# Reading the interface of a minibinder against a bacterial peptidylprolyl isomerase

The starting design is a 65-residue helical minibinder, modelled with two helices lying across a patch of strands and loops on a bacterial peptidylprolyl isomerase.

Target: MDRTAPRDFIRVDASAIHGLGVFAKRDIPKGTRVIAYTGERTTRARLVEEARTRGRDLTYVLHVDEGHVIDGAVGGNEARFVNHACAPNCEIYVFDGVPYLYAREDIPPGAELTFDYQLQSMARERLSLRLARLRHPCTCGSPDCRGTLLSAEALRPRFYRHTRGLSPKVFQGEP

Starting binder: WSEELRRELRDLERDARSMRDNIAEYARAGDSPANRNQIRIYERILDAVEERIVQLEDELRDLEQ

Backbone model:
């Protein structure tokens, strides 16, 4: 099996969460490396500049490391259609500079694959939960849904949370 | 068949080593909430991968009997 090709595990179809989604074609055992997230490799700085000056779409951008991203809109595979859930069944791990989606639990046929996007915002260092829910709503349907696609680090701390590092993934510039 | 299982096993063993190294690196970087959360996430993935490795080892053992 080609490690970059998802031929035996998944299919793309309409999603109840959002737009298109990725679904298991068969049982995917816990711990399986499902698919690489492919696309154009570029720097975060270049991508942000292009988005600000030329309106580039950041919908399919995934963080790789401190300065590099992969843009799934350019030469990407089906991984770009994997939707967010606050209680996901998959997680991303970057191995040798390539982001891979791994099953964190057994996934039955027909189940939608999801991972936690943990979006960052560059418009403001931190948002209130109310504004985060308004600007970046999450409709994953999870019982413990945060209501927002933004990571906890993008949110204004309550009196017990000071988790901010400036290591954001650029998915849609607010400003 | 058994060659495909051996290939998956090698790949996952390599992945597990990478995950353990990264966990150790985060642990050396200091005790912060962000580092603890990242370690927890990587440990969850590692546990899943190690479980799959055991399954593959068992399947290979059964095939070679």
């Amino acid at each position: 099996m080609d490690r970059t090709a998802p031929r035996d595990f998944i299919r793309v179809d309409a999603s109840a969460i959002h737009g298109l989604g990725v679904f298991a074609k068969r049982d995917i055992p816990k711990g399986t490396r499902v698919i690489a997230y492919t696309g154009e490799r570029t720097t975060r700085a270049r991508l942000v500049e292009e988005a600000r000056t030329r309106g580039r779409d950041l919908t399919y951008v995934l963080h790789v490391d401190e300065g590099h991203v992969i843009d799934g809109a350019v030469g990407g595979n089906e991984a770009r259609f994997v939707n967010h859930a606050c209680a996901p069944n998959c997680e991303i791990y970057v191995f040798d500079g390539v982001p891979y989606l791994y099953a964190r639990e057994d996934i039955p046929p027909g189940a939608e694959l999801t991972f936690d996007y943990q979006l960052q915002s560059m418009a403001r260092e931190r948002l209130s939960l109310r504004l985060a829910r308004l600007r970046h709503p999450c409709t994953c349907g999870s019982p413990d849904c945060r209501g927002t696609l933004l990571s906890a680090e993008a949110l204004r701390p309550r009196f017990y949370r000071h988790t901010r590092g400036l290591s954001p993934k650029v998915f849609q510039g607010e400003p | 068949w058994s060659e495909e299982l051996r290939r998956e096993l090698r790949d996952l063993e390599r992945d597990a080593r990478s995950m353990r190294d990264n966990i150790a690196e985060y642990a050396r970087a200091g005790d912060s909430p962000a580092n603890r959360n990242q370690i927890r996430i990587y440990e969850r993935i590692l546990d899943a991968v190690e479980e799959r490795i055991v399954q593959l080892e068992d399947e290979l053992r059964d095939l070679e009997q």

Structures and outcomes here are all computed, with each effect reflecting how a predicted interface is rated, and nothing is measured.

The middle of the patch is aromatic: the target's Tyr93, Phe95 and Tyr102, all on strands. Binder helix 1 covers them with Arg14, Asp15, Ser18, Met19 and Asn22, and helix 2 adds Tyr42, Ile45 and Val49. Around the edge, salt bridges join binder Asp15 to target Arg33, binder Arg44 to target Glu91, and binder Glu51 to target Lys30. Each design below is compared with the parent, meaning the best sequence up to that point.

## 1. A48W

The predicted effect of A48W on binding is strongly unfavorable. Ala48, on binder helix 2, rests against target Lys30, and with tryptophan there no reliable binding mode emerges. Possibly so large a ring cannot be accommodated with the neighboring side chains as they stand. The starting design remains the parent.

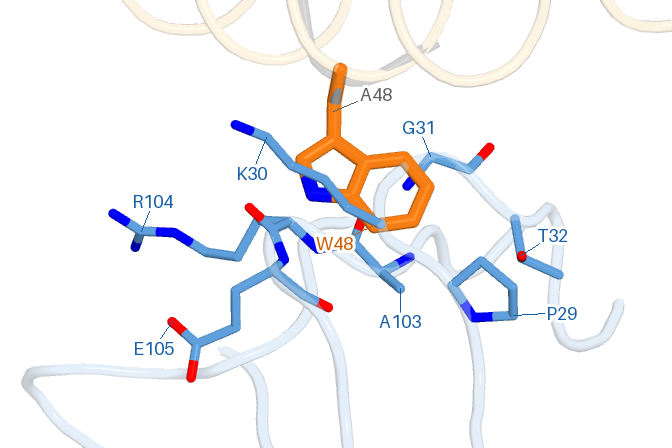
A48W is laid onto the parent's pose near target Lys30 and Arg104, with the old side chain gray, the new one orange and target residues blue. The close-ups each come from a single predicted structure, whose polar contacts are dashed; the description keeps to bonds found in a majority of the models.

## 2. M19F, N22K, A48W

Relative to the parent, M19F, N22K and A48W make a much poorer predicted binder. On helix 1, the parent's Met19 touches target Tyr93 and Tyr102, and its Asn22 hydrogen bonds to that same Tyr93. The variant cannot be placed with confidence. These two extra swaps do not rescue Trp48, though their individual effects are unknown.

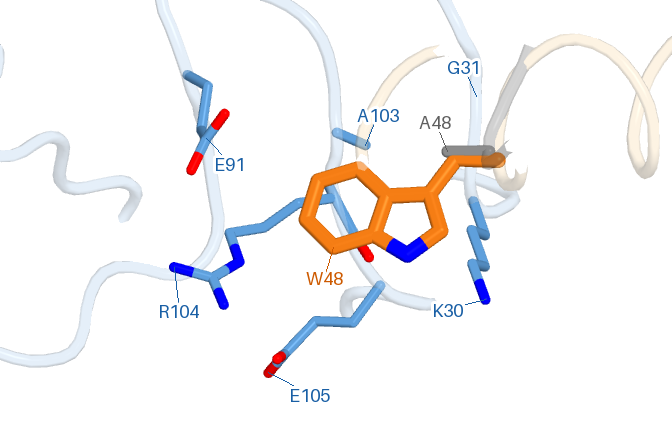
A48W is overlaid on the parent's pose beside target Lys30, Glu91 and Arg104.

## 3. S18R, I41R

Predicted binding after S18R and I41R is stronger. On helix 1, Ser18 hydrogen bonds to target Tyr93; Arg18 gives that up, stays against target Phe95 and reaches a salt bridge with target Asp96. On helix 2, Ile41 only grazes target Glu91, whereas Arg41 pairs with it and touches target Leu166.

The binder also resettles, with its Asp15 and Met19 taking up contact with target Phe95 as its Arg14 lets go. Matching the acids on either side of the aromatic patch plausibly explains the gain, but neither arginine can be credited alone. This becomes the parent.

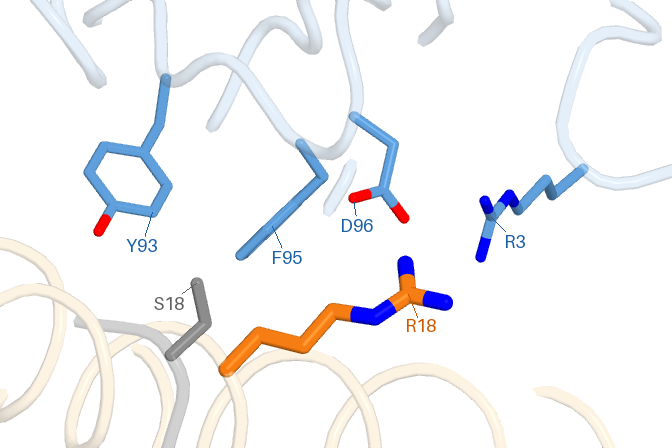
S18R is shown with target Tyr93, Phe95 and Asp96.

## 4. R41V, Y42L, V49Y

After R41V, Y42L and V49Y, the binder is expected to hold the target far more loosely than the parent does. Valine cannot reproduce the salt bridge from Arg41 to target Glu91, leucine replaces a ring lying against target Tyr93, and Tyr49 adds bulk where valine meets target Tyr102. No dependable complex is found, and any of these helix 2 swaps could be responsible.

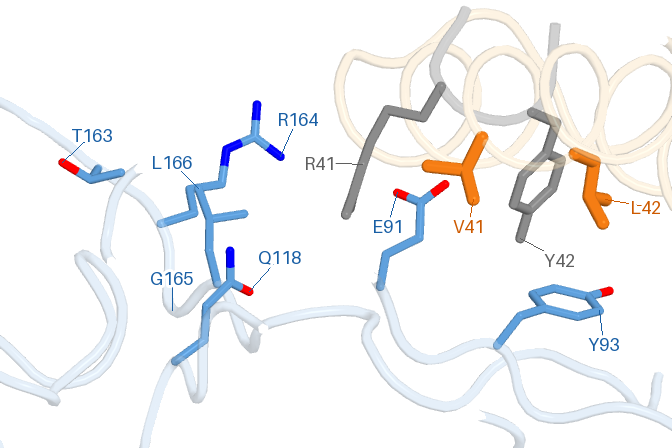
Y42L and R41V are shown near target Glu91, Tyr93 and Leu166.

## 5. V49L, Q55E

Under V49L and Q55E, the predicted affinity drops sharply. In the parent, Val49 sits against target Tyr102 and Gln55 just brushes target Pro29. The swaps look conservative, yet the modelled placement becomes unreliable. Leucine may be too long for that spot, although the added charge at binder position 55 could also matter.

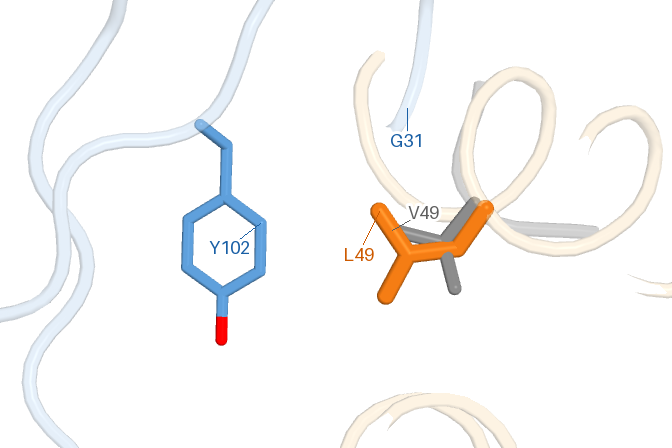
V49L is shown beside target Gly31 and Tyr102.

## 6. L12E, Y42E, A48I

The computed effect of L12E, Y42E and A48I is very unfavorable for binding. The swaps put acids in place of Leu12, which skims target Gly31, Arg33 and Tyr102, and of Tyr42, which leans on target Tyr93. They also add a branched side chain next to target Lys30. With no trustworthy pose to inspect, trading nonpolar surface for charge is only a candidate explanation.

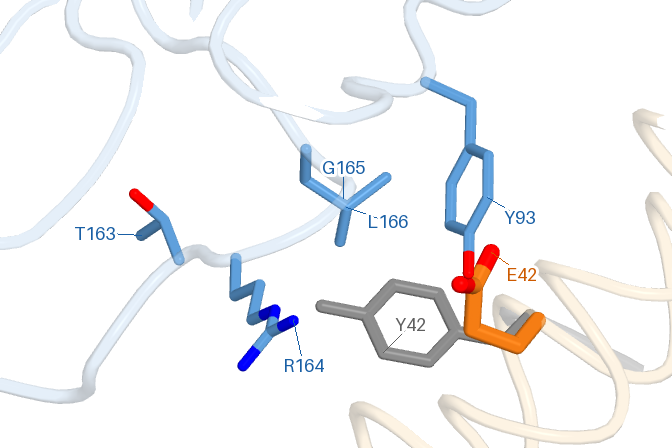
Y42E is superimposed on the parent's pose near target Tyr93, Gly165 and Leu166.

## 7. Q55Y

Relative to the parent, Q55Y gives a poorer predicted binder. The light touch between Gln55 and target Pro29 disappears, the tyrosine finds no lasting partner, and the binder moves. Aromatic rings often stack well against proline, but this one does not, and so small a contact change hardly explains the loss.

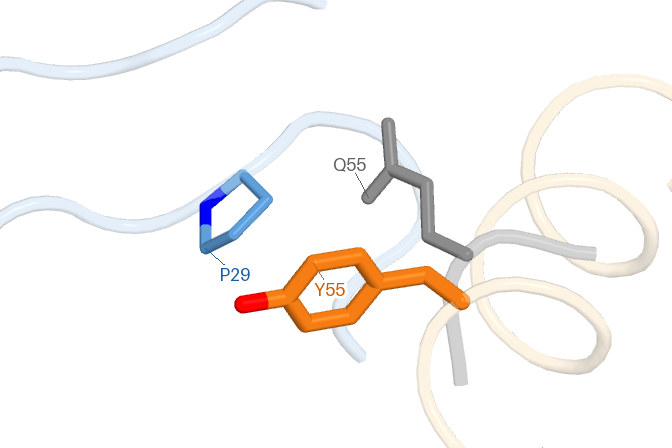
Q55Y is shown with target Pro29.

## 8. R41M, V49A

Modelled binding after R41M and V49A is much weaker. Methionine keeps much of the length of Arg41 but has no charge to offer target Glu91, while alanine trims the side chain that meets target Tyr102. The binder no longer docks convincingly. As in design 4, binder positions 41 and 49 change together, so their contributions cannot be separated.

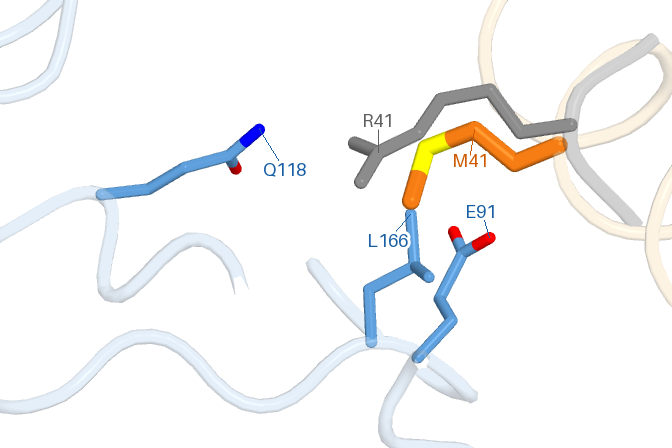
R41M is laid over the parent's pose near target Glu91, Gln118 and Leu166.

## 9. E8T

After E8T, the binder is predicted to grip more loosely than the parent. Glu8, early in helix 1, has only a marginal contact with target Thr32, and threonine has no persistent one. As the binder repositions, its Arg41 gains contact with target Tyr93, but its Met19 leaves that ring and its Asp15 leaves target Phe95. The cost may lie in this rearrangement.

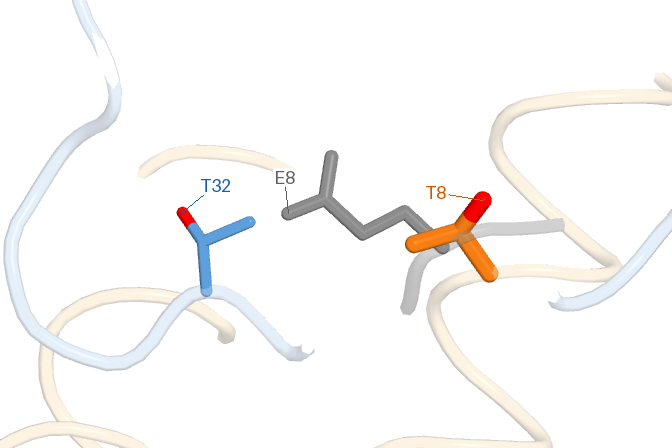
E8T is shown with target Thr32.

## 10. D15I, R18M

Under D15I and R18M, the computed affinity falls steeply. The parent's Asp15 forms a salt bridge with target Arg33 and a hydrogen bond with target Tyr102, and its Arg18 pairs with target Asp96. Nonpolar replacements can supply none of this, and no credible binding mode remains. Helix 1 probably relies on these polar anchors, though the design cannot say which matters more.

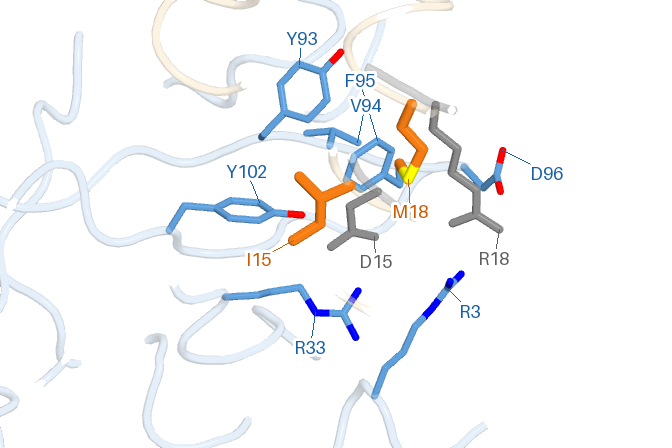
D15I and R18M are placed on the parent's pose among target Arg33, Phe95, Asp96 and Tyr102.

## 11. I45Y

For I45Y, the predicted effect on binding is strongly unfavorable. Ile45 sits at the heart of the helix 2 face, against target Glu91, Tyr93 and Tyr102. With tyrosine there, the complex cannot be modelled with any assurance. The likely reading is that the target's own rings leave too little room for another.

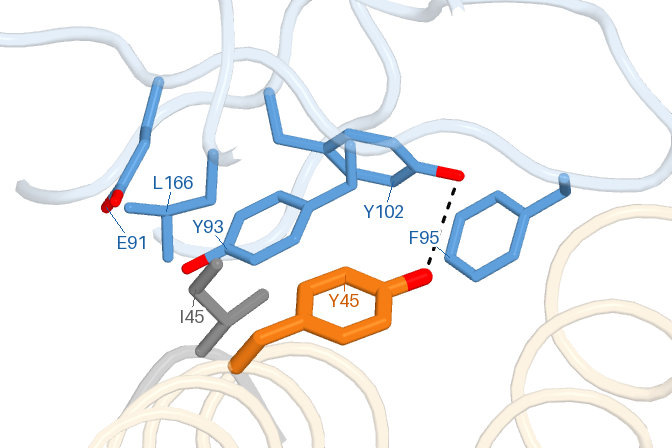
I45Y is shown with target Glu91, Tyr93 and Tyr102.

## 12. D11T

Relative to the parent, D11T makes a far better predicted binder. Asp11, on helix 1, forms a salt bridge with target Arg33; threonine stays against that arginine without the charge pairing. Binder Asp15 loses its close packing with the same residue but keeps its own salt bridge.

The contacts do not explain such a large gain. One possibility is that Asp15 already satisfies the arginine, making a neighboring acid an unnecessary source of repulsion. Thr11 is carried into the new parent.

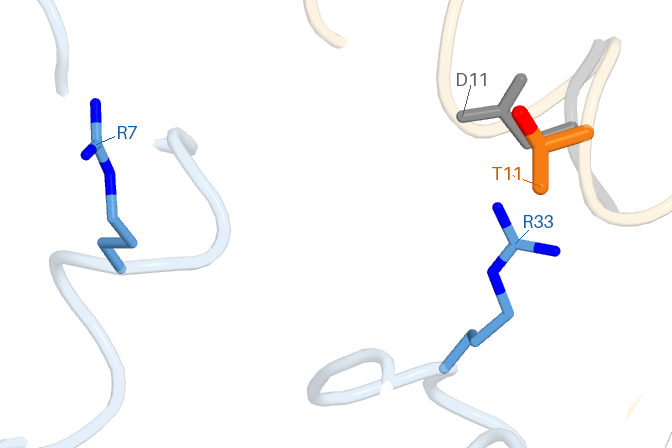
D11T is shown near target Arg7 and Arg33.

## 13. L12I, M19I

Predicted binding after L12I and M19I is much weaker. Ile12 loses leucine's faint contacts with target Gly31, Arg33 and Tyr102. Met19 spans target Phe95 and Tyr102, but Ile19 reaches only the phenylalanine, and the binder sits differently. Isoleucine branches close to the backbone, so it may lack the reach needed at either position.

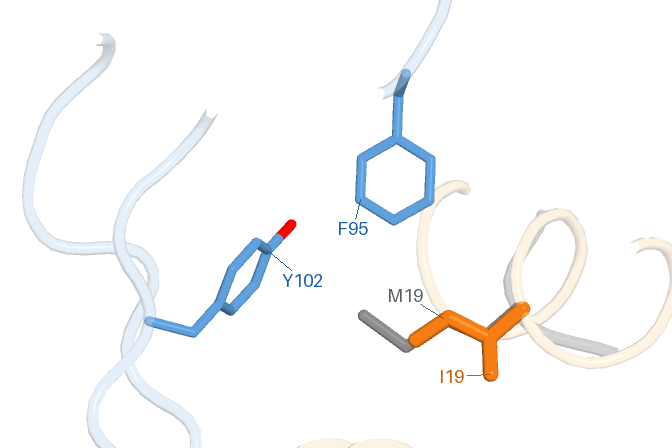
M19I is shown with target Phe95 and Tyr102.

## 14. M19F, A48W

After M19F and A48W, the binder is expected to hold on more loosely than the parent. Phe19 keeps methionine's partners and adds target Tyr93, while Trp48 extends from target Lys30 to Arg104. The binder's position changes, and its Arg44 moves away from the like charge of target Arg104.

All of that sounds helpful, so the contacts alone do not account for the decline. Perhaps the larger rings fit awkwardly with the rest of the face unchanged. The parent stays.

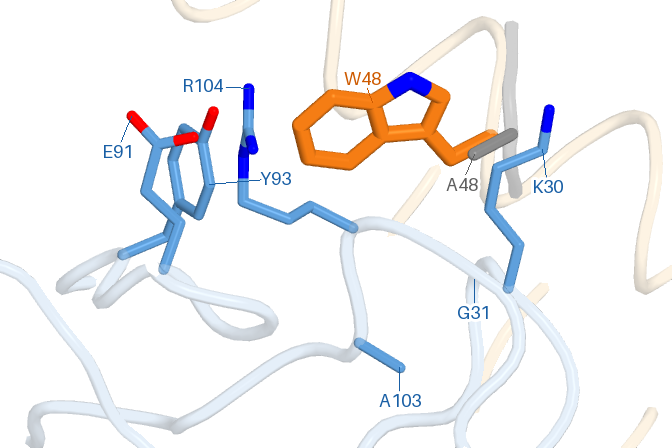
A48W is shown near target Lys30, Tyr93 and Arg104.

## 15. L12T, A34M

Under L12T and A34M, the predicted affinity moves downward. Thr12 drops the light contacts leucine makes with target Gly31, Arg33 and Tyr102. On helix 2, Met34 reaches target Glu153 where alanine has no regular partner, and the binder's placement alters. Every design replacing Leu12 has fared worse, hinting at a supporting role, but each includes other swaps.

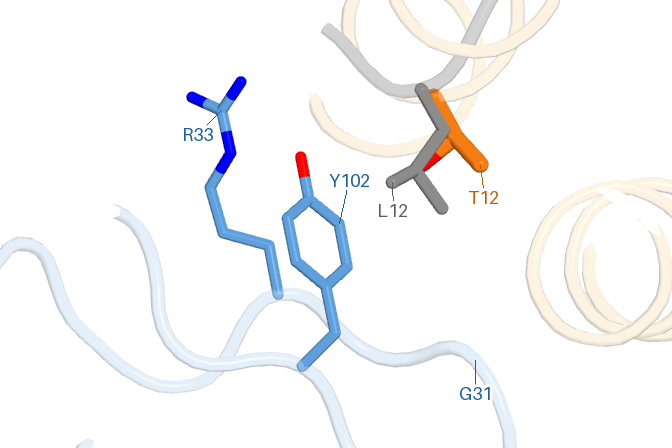
L12T is shown with target Gly31, Arg33 and Tyr102.

## 16. M19F, I45G, A48W

The modelled effect of M19F, I45G and A48W is favorable for binding. Phe19 again touches target Tyr93, Phe95 and Tyr102. Gly45 gives up isoleucine's contacts with the two tyrosines and makes a backbone hydrogen bond to target Tyr93. Trp48 now lies against target Glu91 and Tyr93 as well as Lys30 and Arg104. In the adjusted pose, binder Asn22 and Tyr42 both hydrogen bond to the backbone of target Val94, and binder Arg44 again clears target Arg104.

Only I45G separates this from design 14, so glycine is what turns a predicted loss into a gain in this background. It usually destabilizes a helix, but here removing a side chain seems to let target Tyr93 nestle closer and the new rings settle around it. All three swaps enter the parent.

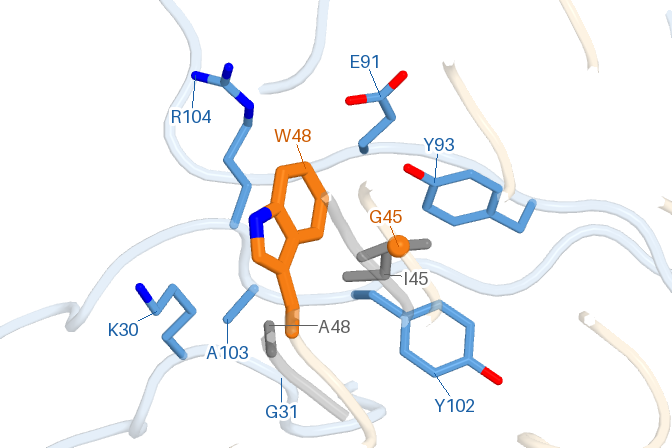
A48W and I45G are shown with target Lys30, Glu91, Tyr93, Tyr102 and Arg104.

## 17. Y42H

Relative to the parent, Y42H gives a roughly equivalent predicted binder. Histidine keeps the contact with target Tyr93 but loses tyrosine's contact with target Phe95 and its hydrogen bond to the target's Val94 backbone. Those extras therefore appear dispensable here, and the parent keeps Tyr42.

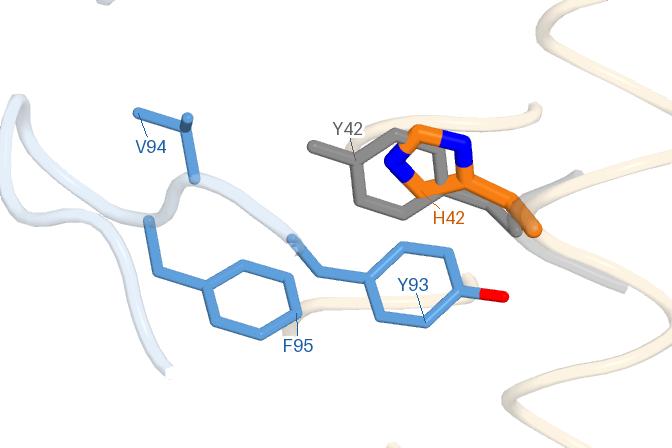
Y42H is shown with target Tyr93, Val94 and Phe95.

## The resulting binder

The best overall is design 16, carrying D11T, S18R, M19F, I41R, I45G and A48W. Its interface is modelled with confidence, and its predicted binding is far better than that of the starting design.

Final binder: WSEELRRELRTLERDARRFRDNIAEYARAGDSPANRNQIRRYERGLDWVEERIVQLEDELRDLEQ

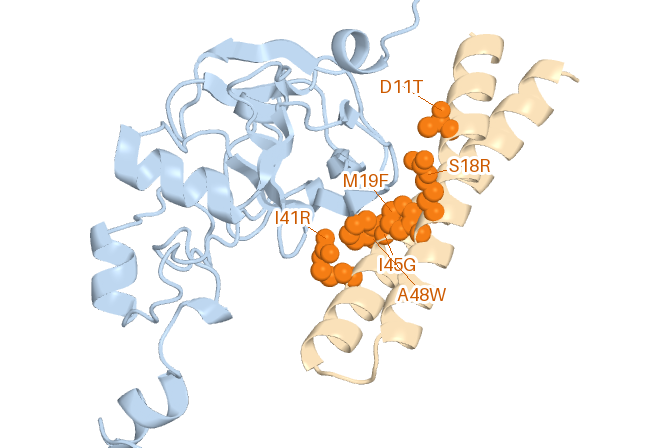
The whole final complex is shown with the target pale blue, the binder pale orange and the side chains that differ from the start as orange spheres.

## What this target wants

The predictions favor close shape matching around the target's Tyr93, Phe95 and Tyr102. On the binder, that means Phe19 and Trp48 together with Gly45, a ring at position 42 (tyrosine or histidine), and Asn22 reaching the target backbone. Keeping Leu12 and Val49 looks prudent, though neither is changed in isolation.

Around that center, they favor complementary charges: binder Asp15 for target Arg33, Arg18 for target Asp96, Arg41 for target Glu91, and Glu51 for target Lys30. At binder position 11, neutral threonine is preferred even at the price of a salt bridge.

They disfavor tyrosine at binder position 45, Trp48 while Ile45 remains, and combinations that strip the charges from positions 15, 18 or 41. Even the peripheral swaps E8T and Q55Y carry a predicted cost, so a light contact is no guarantee that a position is free to change.